# Editing a nanobody against ZapA

The target is ZapA, a bacterial cell division protein, here from Erythrobacteraceae.

Target sequence: MAGKAAPEIYRHSTDVQILCTRARSLARAIDTAADEALGEESPELRRRALSLIVDFASMIEREAEDAIAKAERIEILSRAIKPVAEEEQ

Starting nanobody: QVQLQESGGGLVQAGGSLRLSCTVSGRIFSADTLGWFRQAAGKGREFVAAMIWGVDLTYHTDSVKGRFTISKDSAKNTMYLQMNSLKPEDTAVYYCAHILKFFGGPWREEDINWGQGTQVTVSS

Predicted structure:
């Protein structure tokens, strides 16, 4: 069990980094959309920019949920390694 | 409203490459989402790839990941789809799209403004 956990921990850690990087980029897209909405006089175009904010926020939430699940899996796998390592020491 | 015009389709042998172009005109926000969909004969349209125009963020469907790359040339207001390692299963009409509501779930066609389409045919 412990010998199979280390590669999976690395994979999940990589996935967390990717998900967090994507969420950060979406947050920057929200900031951009907000700037466009604030500068836009057309009500229809302003609504378009605001709608993008809503969509990006939903995507951030989903990616954060995925990252949390990966982190929980890492914790579980770490307990499998930790008990074996502690017994040998 | 943005206007979309595709080009670059054609006939290619399996393993080959093509680059599709989509010229974009009209009012476009840096936060707008643009992308590519495809429709094989007798099937519905499916998502291929998307990008947020002014942000370095792209999405690709699993079946094309690593083979297709979406990009843009801001000076030409043109979006590209570079298609490498083409397979017969990639045969379809490819559509440039302005995605009004970007989401990771099921696509709704009323949330997308479509281009005219360009045929890609991959022969064995």
């Amino acid at each position: 069990m412990a010998g199979k956990a280390a590669p999976e921990i690395y994979r999940h850690s990589t996935d967390v980094q990717i998900l967090c990087t994507r969420a950060r980029s979406l947050a920057r897209a929200i900031d951009t959309a907000a700037d466009e909405a604030l500068g836009e006089e057309s009500p229809e175009l302003r609504r378009r920019a605001l709608s993008l904010i809503v969509d990006f926020a939903s995507m951030i939430e989903r990616e954060a949920e995925d990252a949390i699940a990966k982190a929980e899996r890492i914790e579980i796998l770490s307990r499998a390694i930790k008990p074996v390592a502690e017994e040998e020491q | 409203q943005v206007q979309l015009q595709e080009s670059g389709g054609g006939l290619v042998q399996a393993g080959g490459s093509l680059r599709l172009s989509c010229t974009v005109s009209g009012r476009i926000f840096s936060a707008d989402t643009l992308g590519w969909f495809r429709q094989a004969a007798g099937k519905g349209r499916e998502f291929v790839a998307a990008m947020i125009w002014g942000v370095d963020l792209t999405y690709h469907t699993d079946s094309v990941k690593g083979r297709f790359t979406i990009s843009k040339d801001s000076a030409k207001n043109t979006m590209y789809l570079q298609m490498n390692s083409l397979k017969p299963e990639d045969t379809a009409v490819y559509y440039c799209a302005h995605i009004l509501k970007f989401f990771g779930g099921p696509w709704r066609e009323e949330d997308i403004n479509w281009g005219q389409g360009t045929q890609v045919t991959v022969s064995s």

The site is mostly helical. It offers nonpolar side chains such as A29, A33, L52, F56 and M59, among charged ones including R22, E36, R48, D55 and a loop residue, E40. The binder meets it with its three variable loops, CDR1, CDR2 and CDR3. Numbering is sequential along each chain, not an antibody scheme.

All structures and binding effects here are computed, not measured. Each variant edits the incumbent, the best design so far, and is compared with it.

## Variant 1: A31R, T33S, Y59A

With A31R and T33S in CDR1 and Y59A in CDR2, predicted binding is much weaker. The model cannot place this variant reliably. Binder A31 had nestled against target A33, where arginine may be too bulky, and Y59 had covered target R22 and M59. No single edit can be blamed.

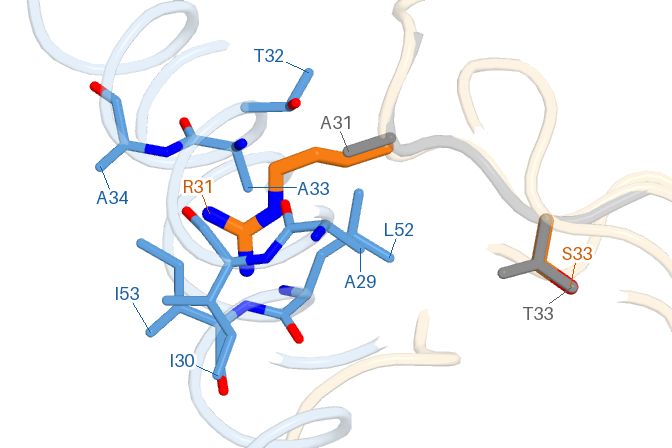
A31R and T33S laid onto the earlier pose near target A29, A33 and L52, with old side chains gray, new ones orange and target residues blue. Throughout, dashed lines are the polar contacts of just the one model drawn; the text counts only contacts that most of the models share.

## Variant 2: Y59E

Y59E alone lowers predicted affinity. The tyrosine's contacts with target R22 and M59 give way to a salt bridge with R22, but the glutamate also lies near target E63. Repulsion between these acids may outweigh the new pairing. Binder L57 also loses touch with target S25.

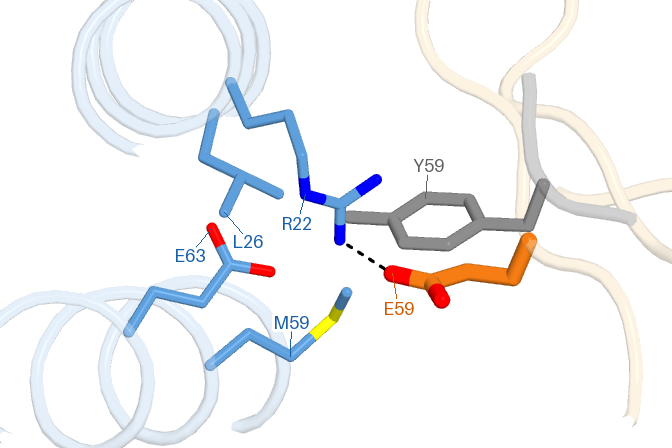
Y59E with target R22, L26, M59 and E63.

## Variant 3: L57D, Y59F, L100I

Combining L57D and Y59F in CDR2 with L100I in CDR3 leaves the binder far less likely to bind, by the model. No dependable pose emerges. The sharpest chemical change puts a charge where leucine lay against target R22, S25 and L26, though the other edits may contribute.

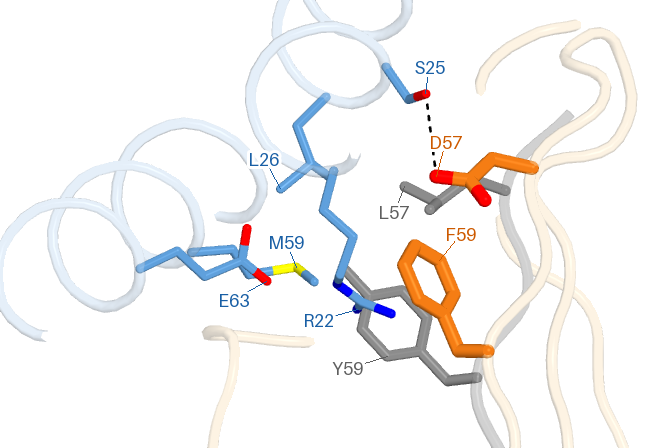
Y59F and L57D with target R22, S25, L26, M59 and E63.

## Variant 4: S30H

S30H, in CDR1, is predicted to stabilize the complex and becomes the incumbent. Histidine keeps serine's backbone hydrogen bond to target E36, so the new contacts lie elsewhere. Binder A31 reaches target T32, V55 reaches target S25, and the F103 backbone bonds to target D55. The edit may help all three loops settle.

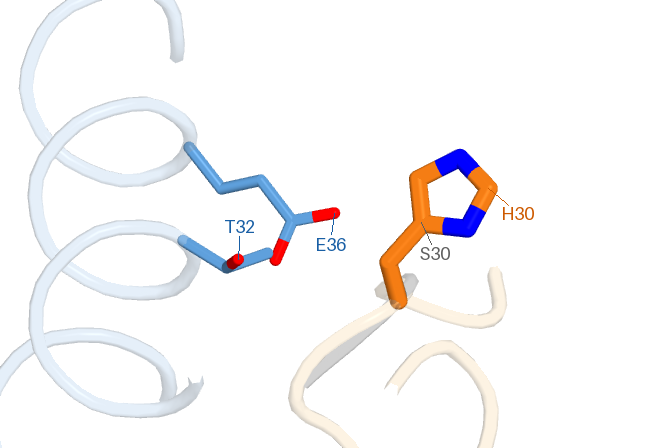
S30H with target T32 and E36.

## Variant 5: L57V

Predicted binding is weaker with L57V in CDR2. Leucine spans target R22, S25 and L26, whereas the shorter valine reaches only S25, suggesting that length matters here. Hydrogen bonds from binder Y59 to target E63 and from the F102 backbone to target D55 also disappear.

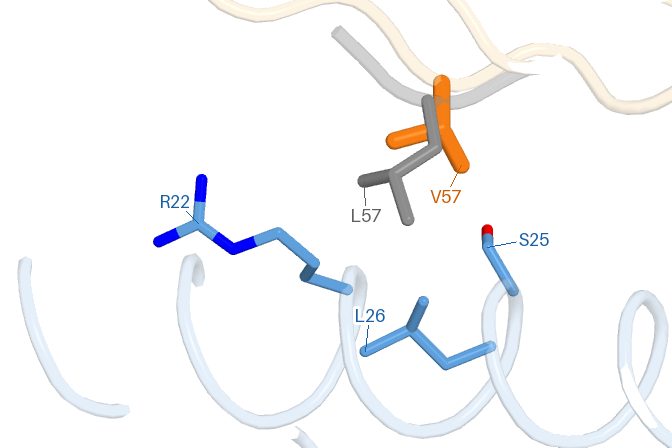
L57V with target R22, S25 and L26.

## Variant 6: A31P, L100V, G105L

A31P in CDR1, with L100V and G105L in CDR3, is predicted to be deleterious. Proline adds contact with target A29 and F56 but, lacking an amide hydrogen, gives up the backbone bond to E36. V100 loses leucine's contact with target R48, and L105 finds no lasting partner. Either loss could contribute.

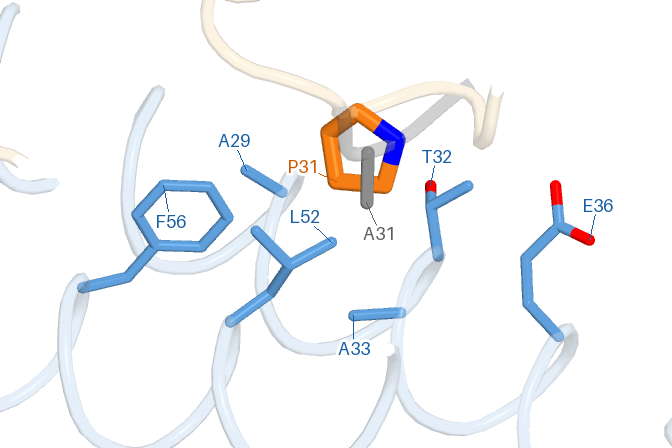
A31P with target A29, T32, A33, E36, L52 and F56.

## Variant 7: V55F

V55F, in CDR2, is predicted to be neutral, so the incumbent stays. Valine touches target S25 and A29, while the ring covers R28, A29 and T32. Meanwhile binder A31 loses target T32 and I52 loses target A29. The larger side chain seems to take over surface its neighbors already used.

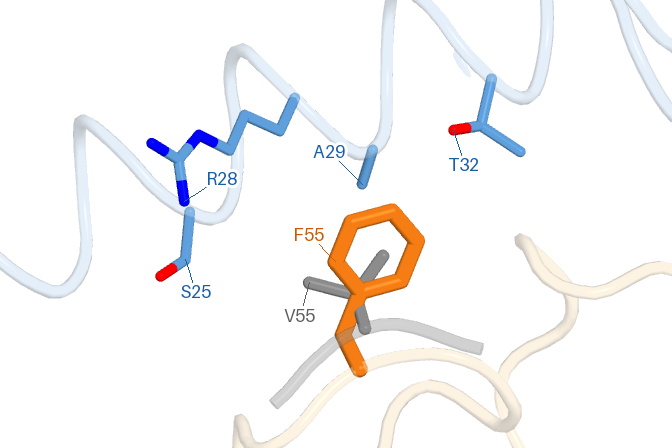
V55F with target S25, R28, A29 and T32.

## Variant 8: H30S, A31T, I52V

H30S and A31T in CDR1, plus I52V in CDR2, give much lower predicted affinity. The pose is too uncertain to read. The edits undo the earlier gain at position 30, add a branched side chain beside target T32 and A33, and shorten one that met target A29 and F56. Their effects cannot be separated.

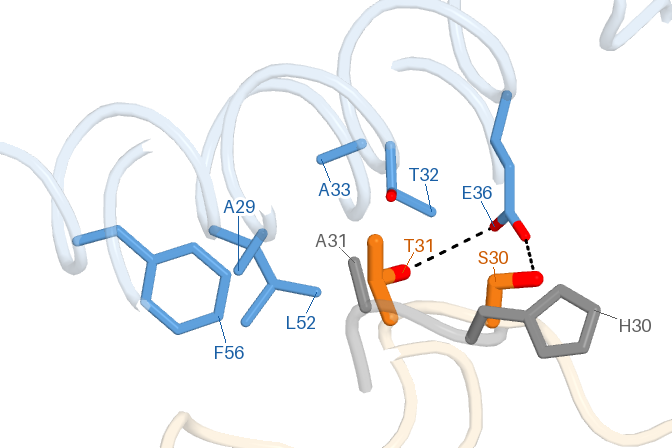
A31T and H30S with target A29, T32, A33, E36, L52 and F56.

## Variant 9: I28A

I28A, in CDR1, is predicted to destabilize the complex greatly. Both side chains only graze target R48, so direct contact does not explain it. Elsewhere, binder H98 loses R48 and F103 loses its backbone bond to target D55. Isoleucine may support the loop shape that positions other residues.

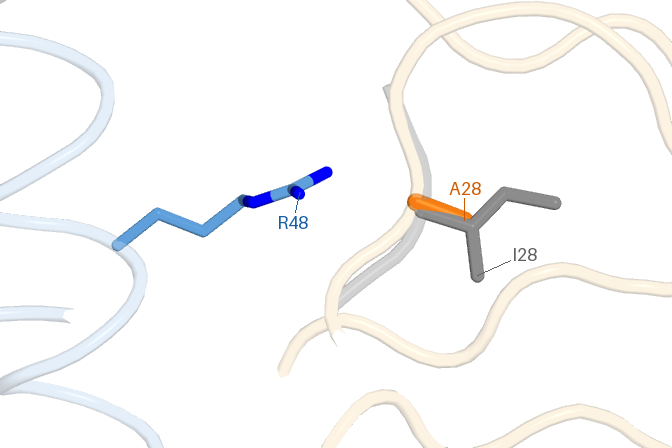
I28A with target R48.

## Variant 10: F29I, Y59L, F102R

F29I, Y59L and F102R, one edit in each CDR, make binding less likely by the model. I29 retains target L45, R48 and A49 but lacks the ring's reach to E36. L59 gives up target M59 and E63 and only brushes R22. R102 preserves the backbone bond to target D55 without adding a salt bridge. Reduced coverage may explain the decline.

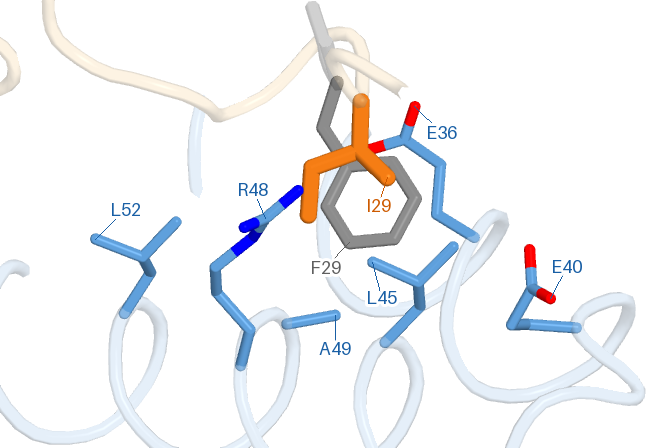
F29I with target E36, E40, L45, R48, A49 and L52.

## Variant 11: I28S

With I28S in CDR1, predicted binding is much weaker. Serine, like isoleucine, hardly meets target R48, yet binder R27 loses its backbone bond to that arginine and H98 again loses contact. As with alanine, a small side chain seems unable to brace the loop.

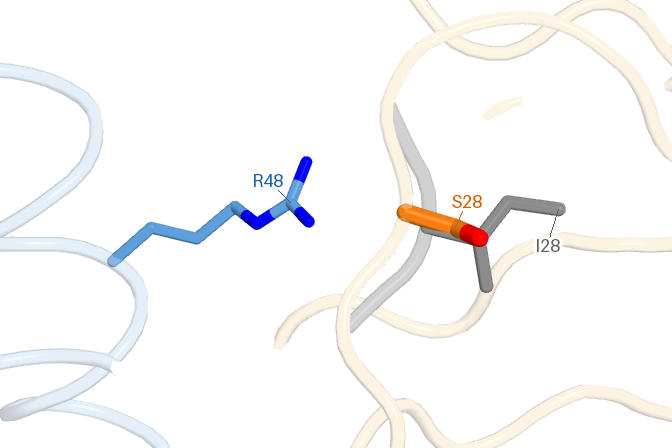
I28S with target R48.

## Variant 12: F29I, H30F, L100Y

Predicted affinity falls sharply with F29I and H30F in CDR1 and L100Y in CDR3. The model settles on no trustworthy arrangement. All three positions had touched target E36 or R48, so reshaping them together may disturb that end of the site.

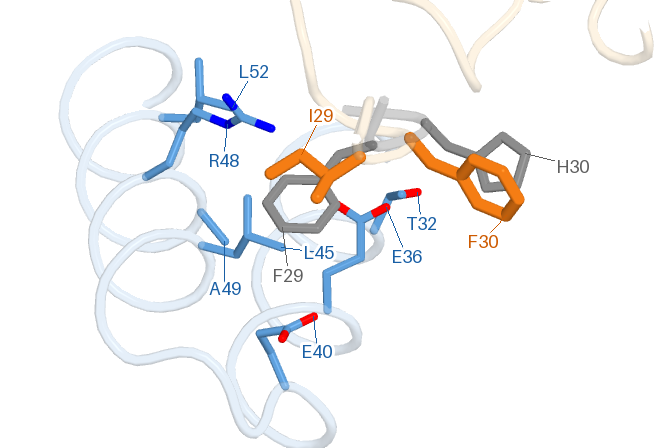
F29I and H30F with target T32, E36, E40, L45, R48, A49 and L52.

## Variant 13: L100G

L100G, in CDR3, is predicted to be strongly deleterious. Leucine had rested against target R48, and without it the binder's placement is uncertain. Glycine removes that nonpolar surface and frees the backbone, either of which could unsettle the loop.

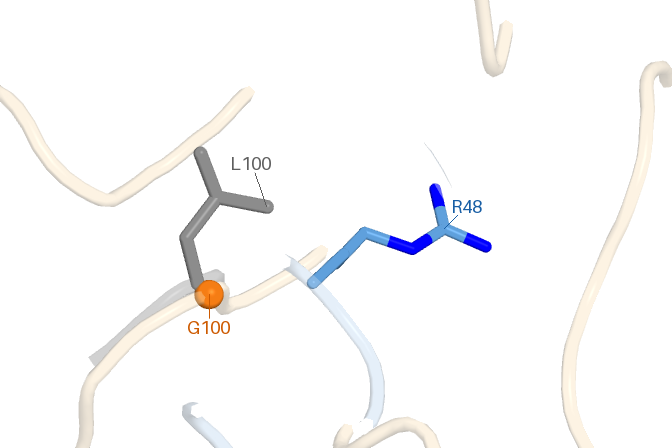
L100G with target R48.

## Variant 14: I28L, L57D, Y59D

By the model, I28L in CDR1 with L57D and Y59D in CDR2 is much less likely to bind. D57 keeps only target S25, losing R22 and L26, while L28 and D59 make no consistent contact. Neither acid pairs with R22. Binder H98 again loses target R48, and F103 loses target D55 and F56.

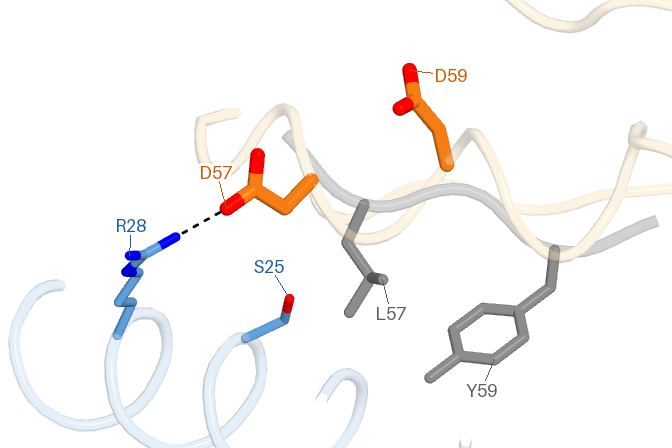
L57D and Y59D near target S25 and R28, with the old binder laid onto the new pose.

## Variant 15: T33V, Y59S, F103G

T33V in CDR1, Y59S in CDR2 and F103G in CDR3 raise predicted affinity, and all three enter the incumbent. Valine sits against target F56, which the more polar threonine only skimmed. S59 gives up most of tyrosine's contacts. G103 sheds the ring's contacts with target D55, F56 and M59 but keeps backbone bonds to D55 and R62, while binder F102 gains contact with target L52 and D55. Removing one ring may make room for its neighbor, though no edit can be credited alone.

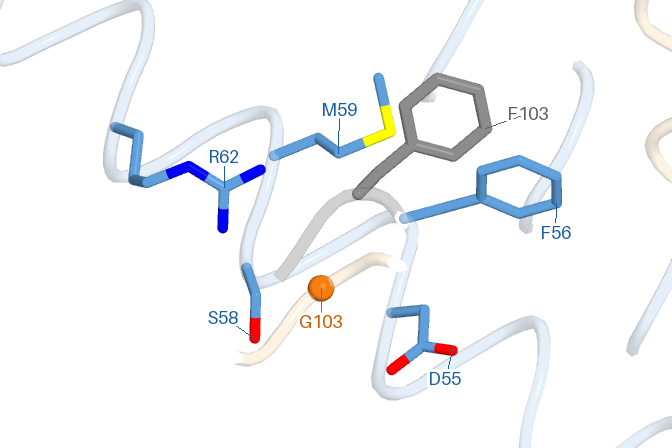
F103G with target D55, F56, S58, M59 and R62.

## Variant 16: D32Y

D32Y, in CDR1, makes predicted binding much weaker. Aspartate's salt bridge with target R48 is replaced by glancing contact with L45 and L52. Binder R27 and F29 also lose R48, suggesting that the charge pair organizes this corner of the interface.

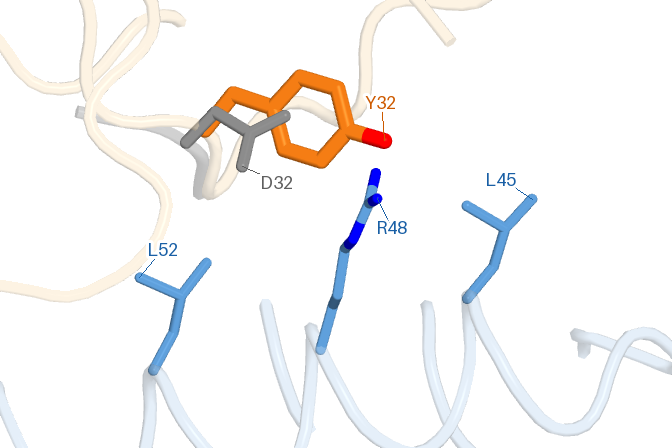
D32Y with target L45, R48 and L52.

## What this target wants from a binder

The best design is variant 15, carrying S30H, T33V, Y59S and F103G. Its predicted binding is much stronger than the starting design's, though the modelled interface is only moderately confident.

Final sequence: QVQLQESGGGLVQAGGSLRLSCTVSGRIFHADVLGWFRQAAGKGREFVAAMIWGVDLTSHTDSVKGRFTISKDSAKNTMYLQMNSLKPEDTAVYYCAHILKFGGGPWREEDINWGQGTQVTVSS

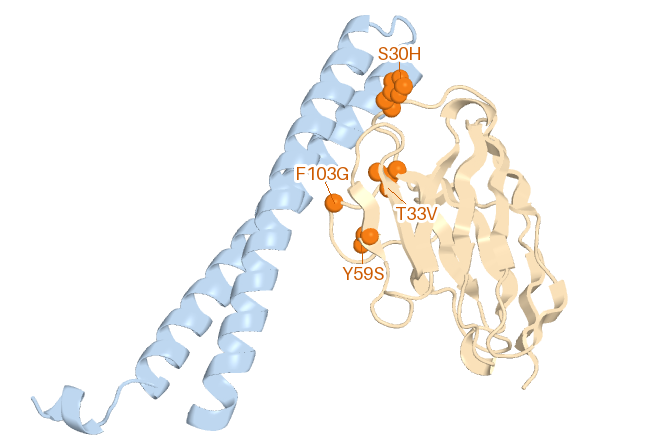
The final complex, with the target pale blue, the binder pale orange and side chains that differ from the start as orange spheres.

The predictions favor a CDR1 built around target E36 and R48. Binder D32 supplies an acid for R48, R27 pairs with target E40, and the F29 ring lies among target E36, L45, R48 and A49. H30 and a small A31 bond to E36 through their backbones. Binder I28 and L100 appear to need their nonpolar bulk despite modest direct contact.

Along the helices, the model favors nonpolar side chains: binder V33 and I52 at target F56, L57 across target R22, S25 and L26, and F102 over target L52, F56 and M59. Target D55 takes a salt bridge from binder K101 and backbone bonds from F102 and G103. Binder position 55 accepts valine or phenylalanine, and positions 59 and 103 can be small, at least together with V33.

The predictions argue against shrinking binder I28, L57 or L100, replacing D32 with tyrosine, or putting an acid at position 59, near target E63.